The binder covered a patch of Lentibacter GMP synthase (glutamine-hydrolysing) centred on a helix rich in small side chains, with an acidic loop and the end of another helix nearby.

Target sequence: MAQKVVLIHHGESRHTDRAADQLERLGYEVLNRHLYAGDTLPMLDDDIAGTIVYGGKYCITDIPDMKFLQDEMQWLEACIGAGLPVLGLCQGAQMIAHSLGGEVGPLEGEPCEFGYYELETLDVDFMPAGLRVPQAHFHAFTLPEGAELLARSETFPHQAFRYGEKTYGFQFHPEVTDEMFKDWQAAPWSGEHDARVGVQSRHQQDAFAEETHRTVDPWFRDFITKLFGSAT

Starting binder sequence: MSAEEDREELRRALEEGKKAFSEKKLDKIFVRKFFREAFAAILKEMEKELAEEGVSEEDIRAARRALLHAYYELLLELAEAQQ

Here is the predicted structure of the unmutated complex.
């Protein structure tokens, strides 16, 4: 009986995100793992129901030099091959795309996205049209062969993809709550990019926040429910 | 059939894929895709056959676990071969 979902983080947070909260509501035991800080992965066996790999500060070019990223890549490959639910968020989506043969890196001119951006929905059964999402990323990924593109944006043509039945990659952050995004707004790493193309003004961010979080929350919780199902 | 036989089948598939890789120009992505798809197919077939034979869910889960462990070990072996 599958009861556990492994959540691989690349940073600290004082707050439960939407994915972790929804998985617990579905009856799963959430196993948080911080491999960058010395945690290890469990054995992949019959009580593992799937995995989510979160974003962080690491790049695909870090993988050859960082054992924990190599371990995460092997974990992702194993979960995908086993037919388990797999979701990658921001860096995690880039890692999945890379694993499947996609390219990851900056776009020409090095635009980014930081703030709340509307997506162009390509599959309305996946996501309602016009949904705005939290964003905080500096790299893009190409669509790997065999993957289905689900959403895009004006600057970044690959925002969500599905590979097979149960593997998803999202460049955006539907897991991040309003409180968590405010922590990002205050963090030194975000302020270092304030002048970069693609960082919304604080006024724009604050203006979009309430509605974005109100509409993303039910959509993403429903997505998690459909992807993982209830724990049995 | 036993999980040990399914694990042995996976090992044979890996060796056959390594041979095909050495005999033609195959990139690392093709090799990984080949084994990913082969493992997924074998796992699905094993679970279907055991269920149709009336094997208990507990025994099916044990067989799945053994096969997953074997696949994880083979993925590590494949990663080393691609260095």
């Amino acid at each position: 009986m599958a009861q556990k979902v492994v959540l691989i983080h690349h940073g600290e947070s004082r707050h439960t995100d939407r994915a972790a909260d929804q998985l617990e509501r579905l009856g799963y035991e959430v196993l948080n793992r911080h491999l960058y800080a010395g945690d290890t992965l469990p054995m992949l066996d019959d009580d593992i129901a799937g995995t989510i790999v979160y974003g962080g500060k690491y790049c695909i070019t870090d993988i050859p030099d960082m054992k924990f990223l190599q371990d995460e890549m092997q974990w992702l490959e194993a979960c995908i091959g086993a037919g388990l639910p797999v979701l990658g968020l921001c860096q995690g989506a880039q890692m999945i795309a890379h694993s499947l043969g996609g390219e990851v890196g900056p776009l020409e001119g090095e635009p980014c996205e930081f703030g709340y951006y509307e997506l162009e929905t390509l599959d309305v059964d996946f996501m309602p049209a016009g949904l705005r999402v939290p964003q905080a990323h500096f790299h893009a990924f190409t669509l790997p062969e065999g993957a289905e593109l689900l959403a895009r944006s004006e600057t970044f043509p690959h925002q969500a993809f599905r590979y097979g039945e149960k593997t998803y990659g999202f460049q955006f952050h539907p897991e991040v709550t309003d409180e968590m995004f405010k922590d990002w707004q205050a963090a030194p790493w975000s302020g270092e990019h304030d002048a970069r193309v693609g960082v919304q003004s604080r006024h724009q961010q604050d203006a979009f926040a309430e509605e974005t979080h109100r509409t993303v929350d039910p959509w993403f919780r429903d997505f998690i429910t459909k992807l993982f199902g209830s724990a049995t | 059939m036993s999980a040990e036989e399914d694990r042995e089948e996976l090992r044979r598939a890996l060796e056959e894929g390594k041979k095909a890789f050495s005999e033609k120009k195959l990139d690392k992505i093709f090799v990984r895709k080949f084994f990913r798809e082969a493992f997924a197919a074998i796992l699905k077939e094993m679970e279907k056959e055991l269920a149709e034979e009336g094997v208990s869910e507990e025994d099916i889960r044990a067989a799945r676990r053994a096969l997953l462990h074997a696949y994880y070990e083979l993925l590590l072996e494949l990663a080393e071969a691609q260095q």

Binder helices 2 and 3 lay against the target helix running through Q74, E77, A78, I80, G81 and A82, and helix 3 also reached the target's M43–D46 loop. Each mutant was built on and compared with the best design so far, called the reference. All structures and outcomes were predicted, not measured, and real binding may differ.

## Mutant 1: L75N

With L75N in place, predicted binding was weaker than for the starting design. L75, on helix 3, had rested against target E77 and A78, and the mutant could not be placed reliably. Polar asparagine probably made a poor substitute for that hydrophobic contact, and leucine stayed.

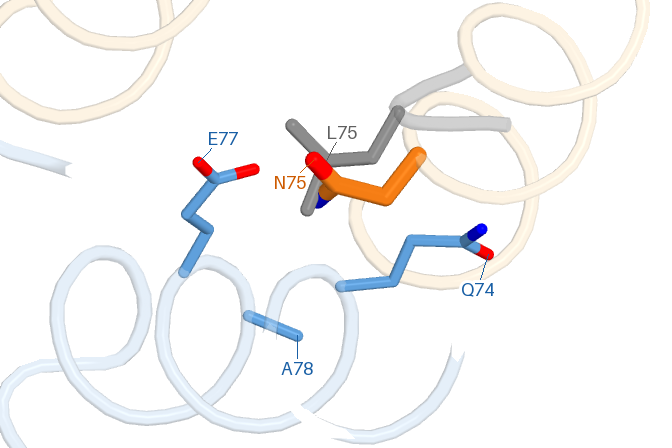
L75N is shown with the old side chain in gray, the new one in orange, and target Q74, E77 and A78 in blue. Each close-up shows one of several predicted models, with close polar atoms joined by dashes; only those that persist from model to model count as bonds in the text.

## Mutant 2: R36M

With R36M in place, modelled binding rose. On helix 2, arginine had formed a salt bridge with target E77 and touched I80, whereas methionine lay against E77, I80 and L100. Binder R32 took over the salt bridge, and K33 gained packing and a backbone hydrogen bond with target L100. The site apparently suited a flexible hydrophobic side chain, and this mutant became the reference.

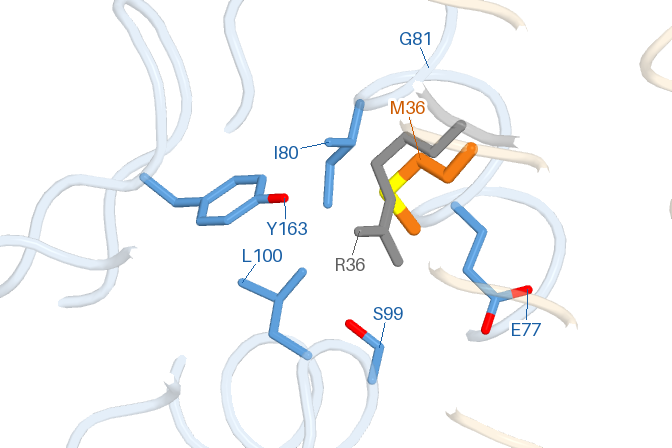
R36M is shown among target E77, I80, L100 and Y163.

## Mutant 3: K33R+M36N

The K33R+M36N mutant was predicted to bind far worse and was dropped. K33 had hydrogen-bonded to the backbone of target L100 and E145 and touched L100 and Y163, while M36 covered E77, I80 and L100. No dependable binding geometry emerged, and the effects of the two mutations could not be separated.

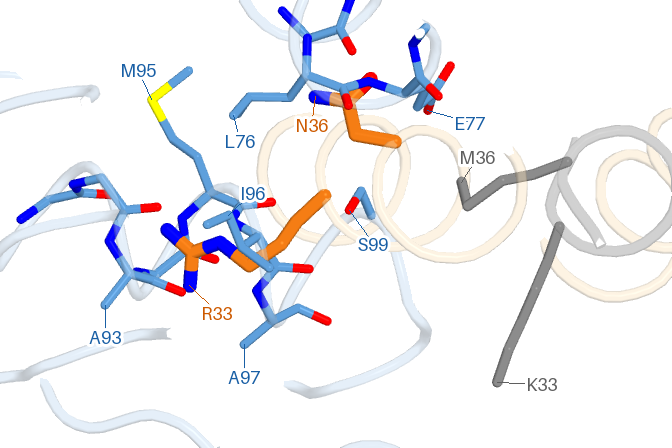
K33R+M36N is laid onto the earlier design's pose, near target residues including Q74, E77 and S99.

## Mutant 4: E37K

In silico, the affinity of E37K declined relative to the reference. E37, on helix 2, had hydrogen-bonded to target Y163, and the mutant's placement was uncertain. Lysine cannot accept a hydrogen bond as glutamate does, which may explain the decline. E37 was kept.

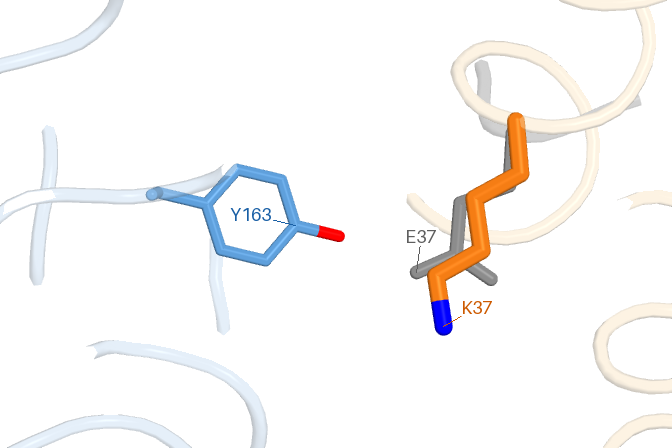
E37K is shown beside target Y163.

## Mutant 5: L76E

Relative to the reference, L76E made the predicted interaction far stronger, and it was carried forward. Both side chains only grazed target Q74 from helix 3. Elsewhere, target A82 gained a contact with binder F39 and lost one with L68. These small shifts did not explain so large a gain.

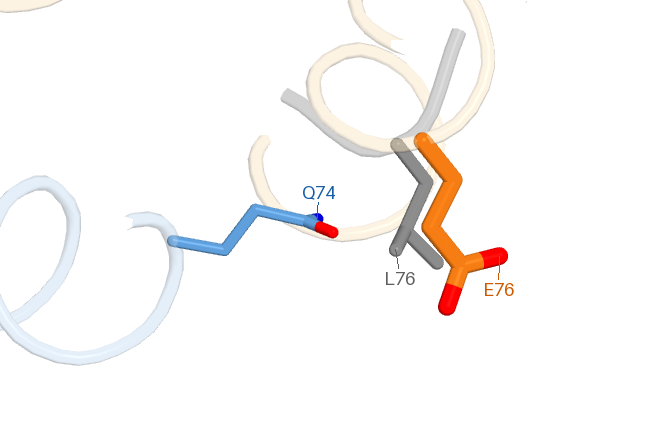
L76E is shown beside target Q74.

## Mutant 6: E37W

With E37W in place, computed binding was far weaker than for the reference, which was retained. The mutation removed the carboxylate that had bonded to target Y163, and the complex was poorly defined. A bulky indole probably could not reproduce that polar contact.

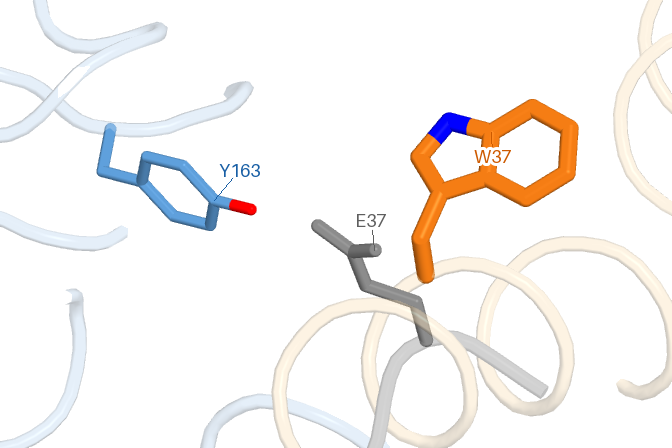
E37W is shown beside target Y163.

## Mutant 7: E37F

With E37F in place, predicted binding fell sharply. Phenylalanine offered no hydrogen-bonding group to target Y163, and again no clear pose emerged. Together, the lysine, tryptophan and phenylalanine results suggested a need for an acceptor here, and glutamate remained.

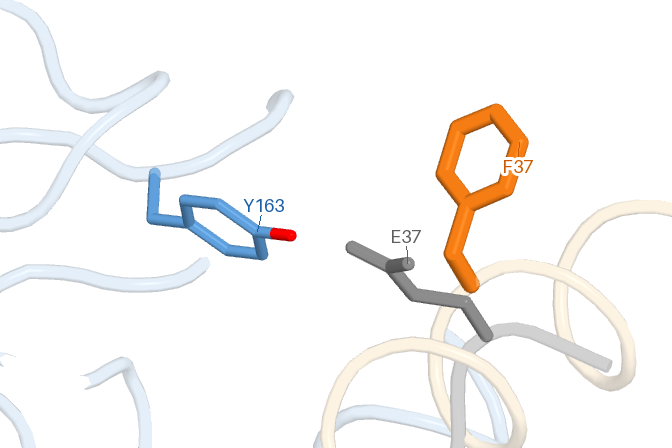
E37F is shown beside target Y163.

## Mutant 8: A40D

The A40D mutant was expected to bind far worse and was set aside. A40, on helix 2, had sat against target G81, where the lack of a side chain allows a close approach. The mutant could not be positioned with confidence, but aspartate was plausibly too large and too charged for that space.

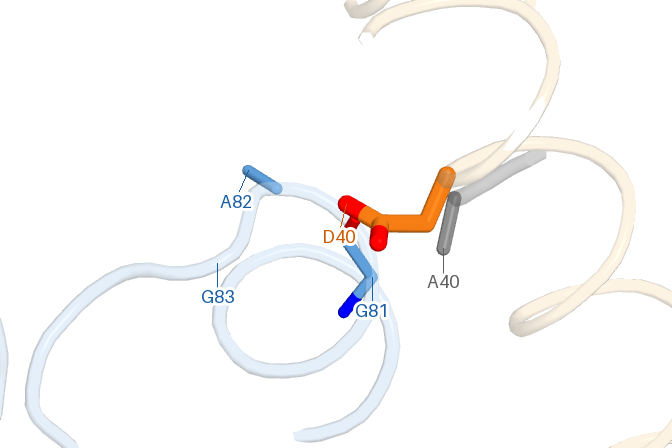
A40D is laid onto the earlier design's pose, beside target G81, A82 and G83.

## Mutant 9: Y71M

In silico, the affinity of Y71M declined steeply relative to the reference. Y71, on helix 3, had covered target A78, and the mutant's contacts could not be established. A broad, rigid ring may cover that small residue better than a flexible chain. Tyrosine stayed.

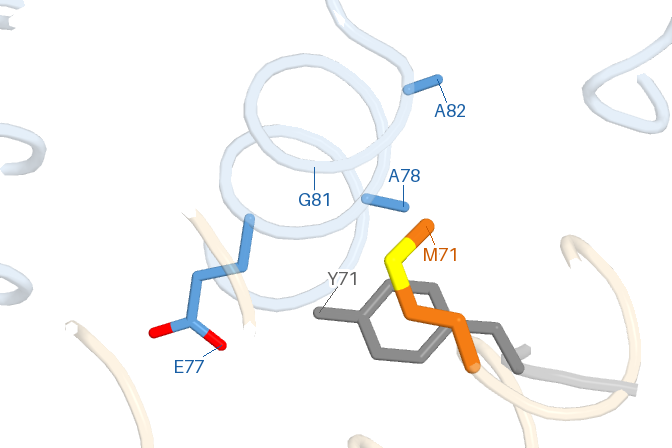
Y71M is shown with target E77, A78, G81 and A82.

## Mutant 10: E76K

Relative to the reference, E76K made the modelled interaction weaker, so E76 was kept. Lysine, like glutamate, merely brushed target Q74. Target A82 exchanged binder F39 for L68, and binder L75 gained contact with target E77. The advantage of glutamate over both leucine and lysine suggested a preference for negative charge, though no direct contact explained it.

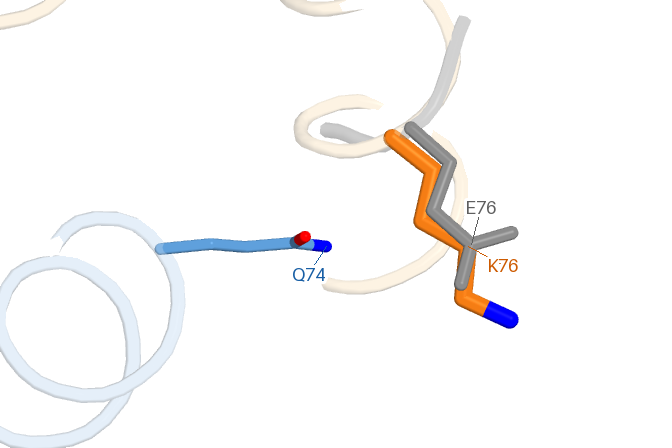
E76K is shown beside target Q74.

## Mutant 11: Q83S

With Q83S in place, predicted binding was about the same as for the reference. The binder's terminal glutamine had scarcely reached target Q70, and serine made no lasting contact. This loop position seemed to matter little, and the mutation was not adopted.

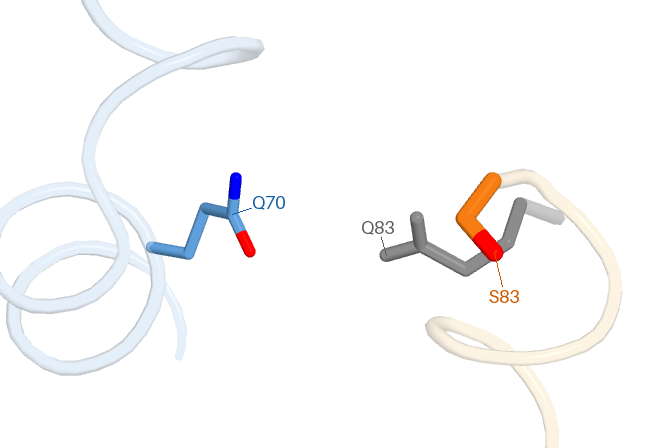
Q83S is shown with target Q70.

## Mutant 12: L68I

With L68I in place, computed binding rose. Leucine on helix 3 had touched target L44, whereas isoleucine reached both L44 and A82. Branching nearer the backbone apparently fitted the space between the target's loop and helix better. This mutant became the reference.

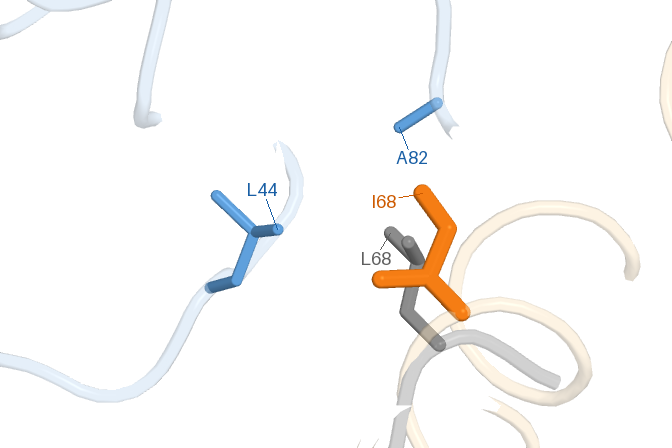
L68I is shown with target L44 and A82.

## Mutant 13: H69M

The H69M mutant was predicted to bind worse and was discarded. H69, on helix 3, had hydrogen-bonded to target D45 and the backbone of L44. Methionine instead leaned on target M43, and binder F30 lost its contact with target G101. Hydrophobic packing seemingly did not repay the lost hydrogen bonds.

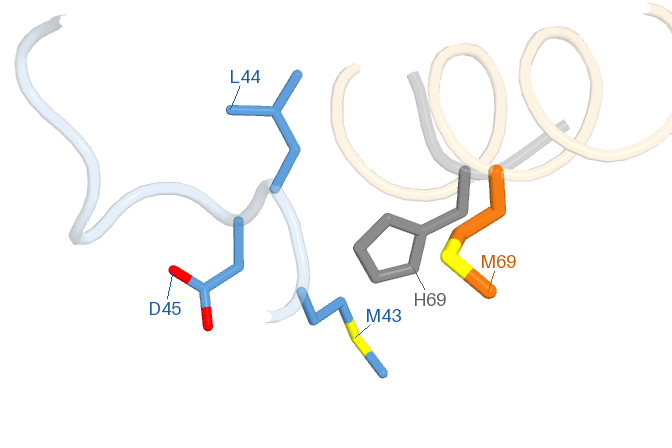
H69M is shown with target M43, L44 and D45.

## Mutant 14: Y72N

In silico, the affinity of Y72N declined, leaving the reference unchanged. Tyrosine on helix 3 had pressed against target A78, but asparagine only skimmed L44, Q74 and A78. Binder H69 also lost its hydrogen bond to target D45. Asparagine was probably too short and polar for this spot.

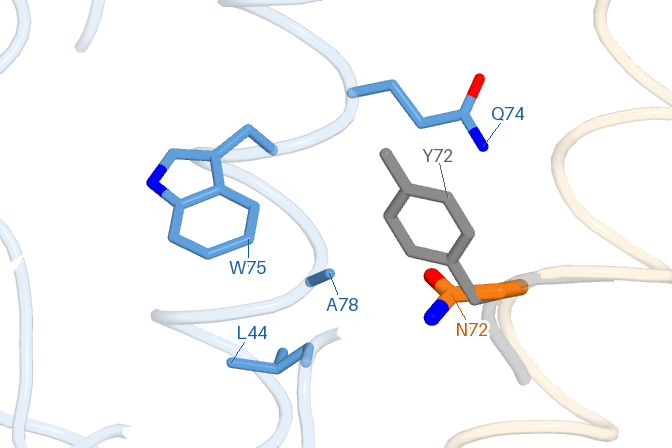
Y72N is shown with target L44, Q74, W75 and A78.

## Mutant 15: M36Y+R65N

Relative to the reference, M36Y+R65N made the predicted interaction far weaker, and neither mutation was kept. M36 had nestled against target I80 and Y163, while R65, on helix 3, formed a salt bridge with target D46. The mutant had no reliable placement. Crowding by tyrosine, loss of the charge pair, or both could have been responsible.

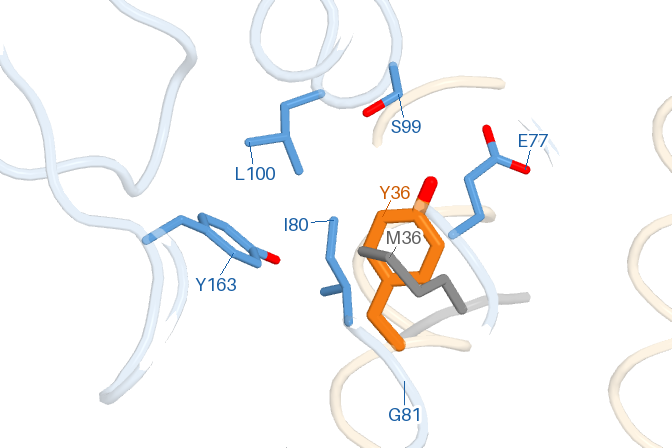
M36Y is shown among target E77, I80, L100 and Y163.

## Mutant 16: L43P+R64P

With L43P+R64P in place, modelled binding was far weaker than for the reference, and the pair was rejected. Binder L43 had touched target A82, and R64 had hydrogen-bonded to its backbone. The new arrangement was unresolved. Proline lacks a backbone amide hydrogen and could have distorted helix 2, helix 3 or both.

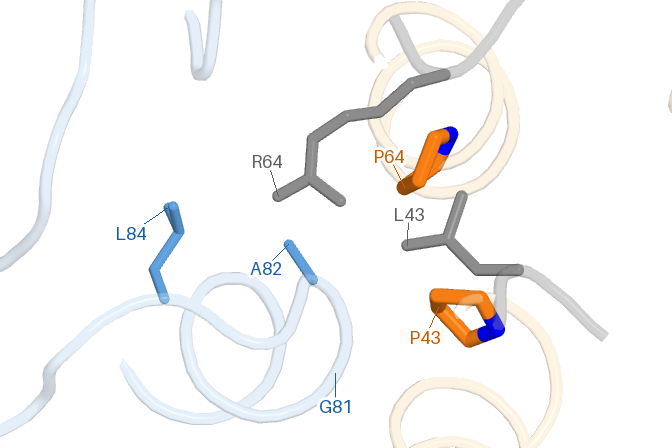
L43P+R64P is shown with target G81, A82 and L84.

## Mutant 17: D6A+Y72M

With D6A+Y72M in place, predicted binding rose sharply, and both mutations were kept. Position 6, on helix 1, had no stable target contact before or after. Y72 had rested on target A78, whereas methionine reached both A78 and L44. This extra packing was a plausible cause, although D6A may have helped by stabilizing its helix, and neither was tested alone.

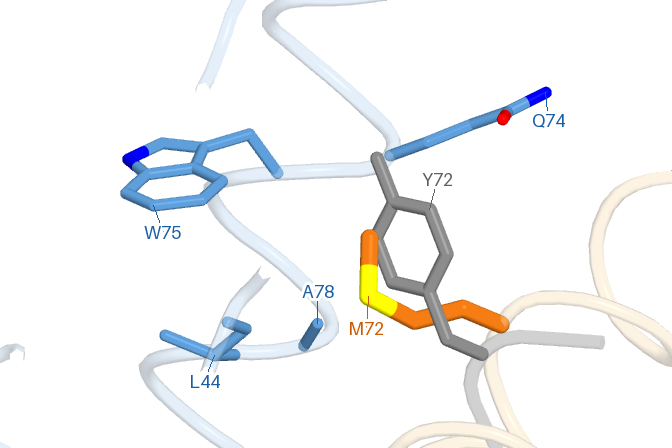
Y72M is shown with target L44, Q74, W75 and A78.

## What the predictions favored

The best design carried D6A+R36M+L68I+Y72M+L76E and was predicted to bind far better than the start.

Final binder sequence: MSAEEAREELRRALEEGKKAFSEKKLDKIFVRKFFMEAFAAILKEMEKELAEEGVSEEDIRAARRALIHAYMELLEELAEAQQ

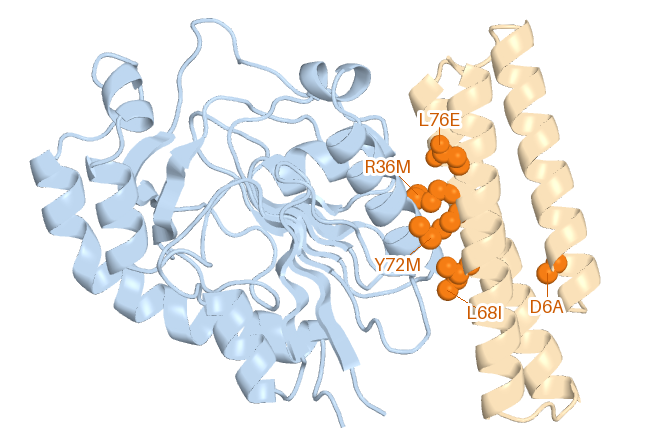
The final complex is shown with the target in pale blue, the binder in pale orange, and side chains that differ from the start as orange spheres.

The predictions favored a closely fitted hydrophobic face on the binder: flexible M36 against target I80 and Y163, small A40 against G81, aromatic Y71 over A78, and nonpolar L75 beside Q74. Binder I68 and M72 linked target L44 to A82 and A78, respectively, while F39 and L43 also covered A82.

Around this face, they favored polar partners: binder E37 for target Y163, and H69 for D45 and the L44 backbone. The best design also retained salt bridges from binder R32 and R65 to target E77 and D46, and hydrogen bonds from K33 and R64 to the target backbone, though these were not tested individually. Glutamate was preferred at binder position 76 despite little contact.

The predictions argued against asparagine at binder positions 72 and 75, aspartate at 40, methionine at 69 and 71, and lysine or aromatic rings at 37. They also disfavored placing prolines in both contacting helices.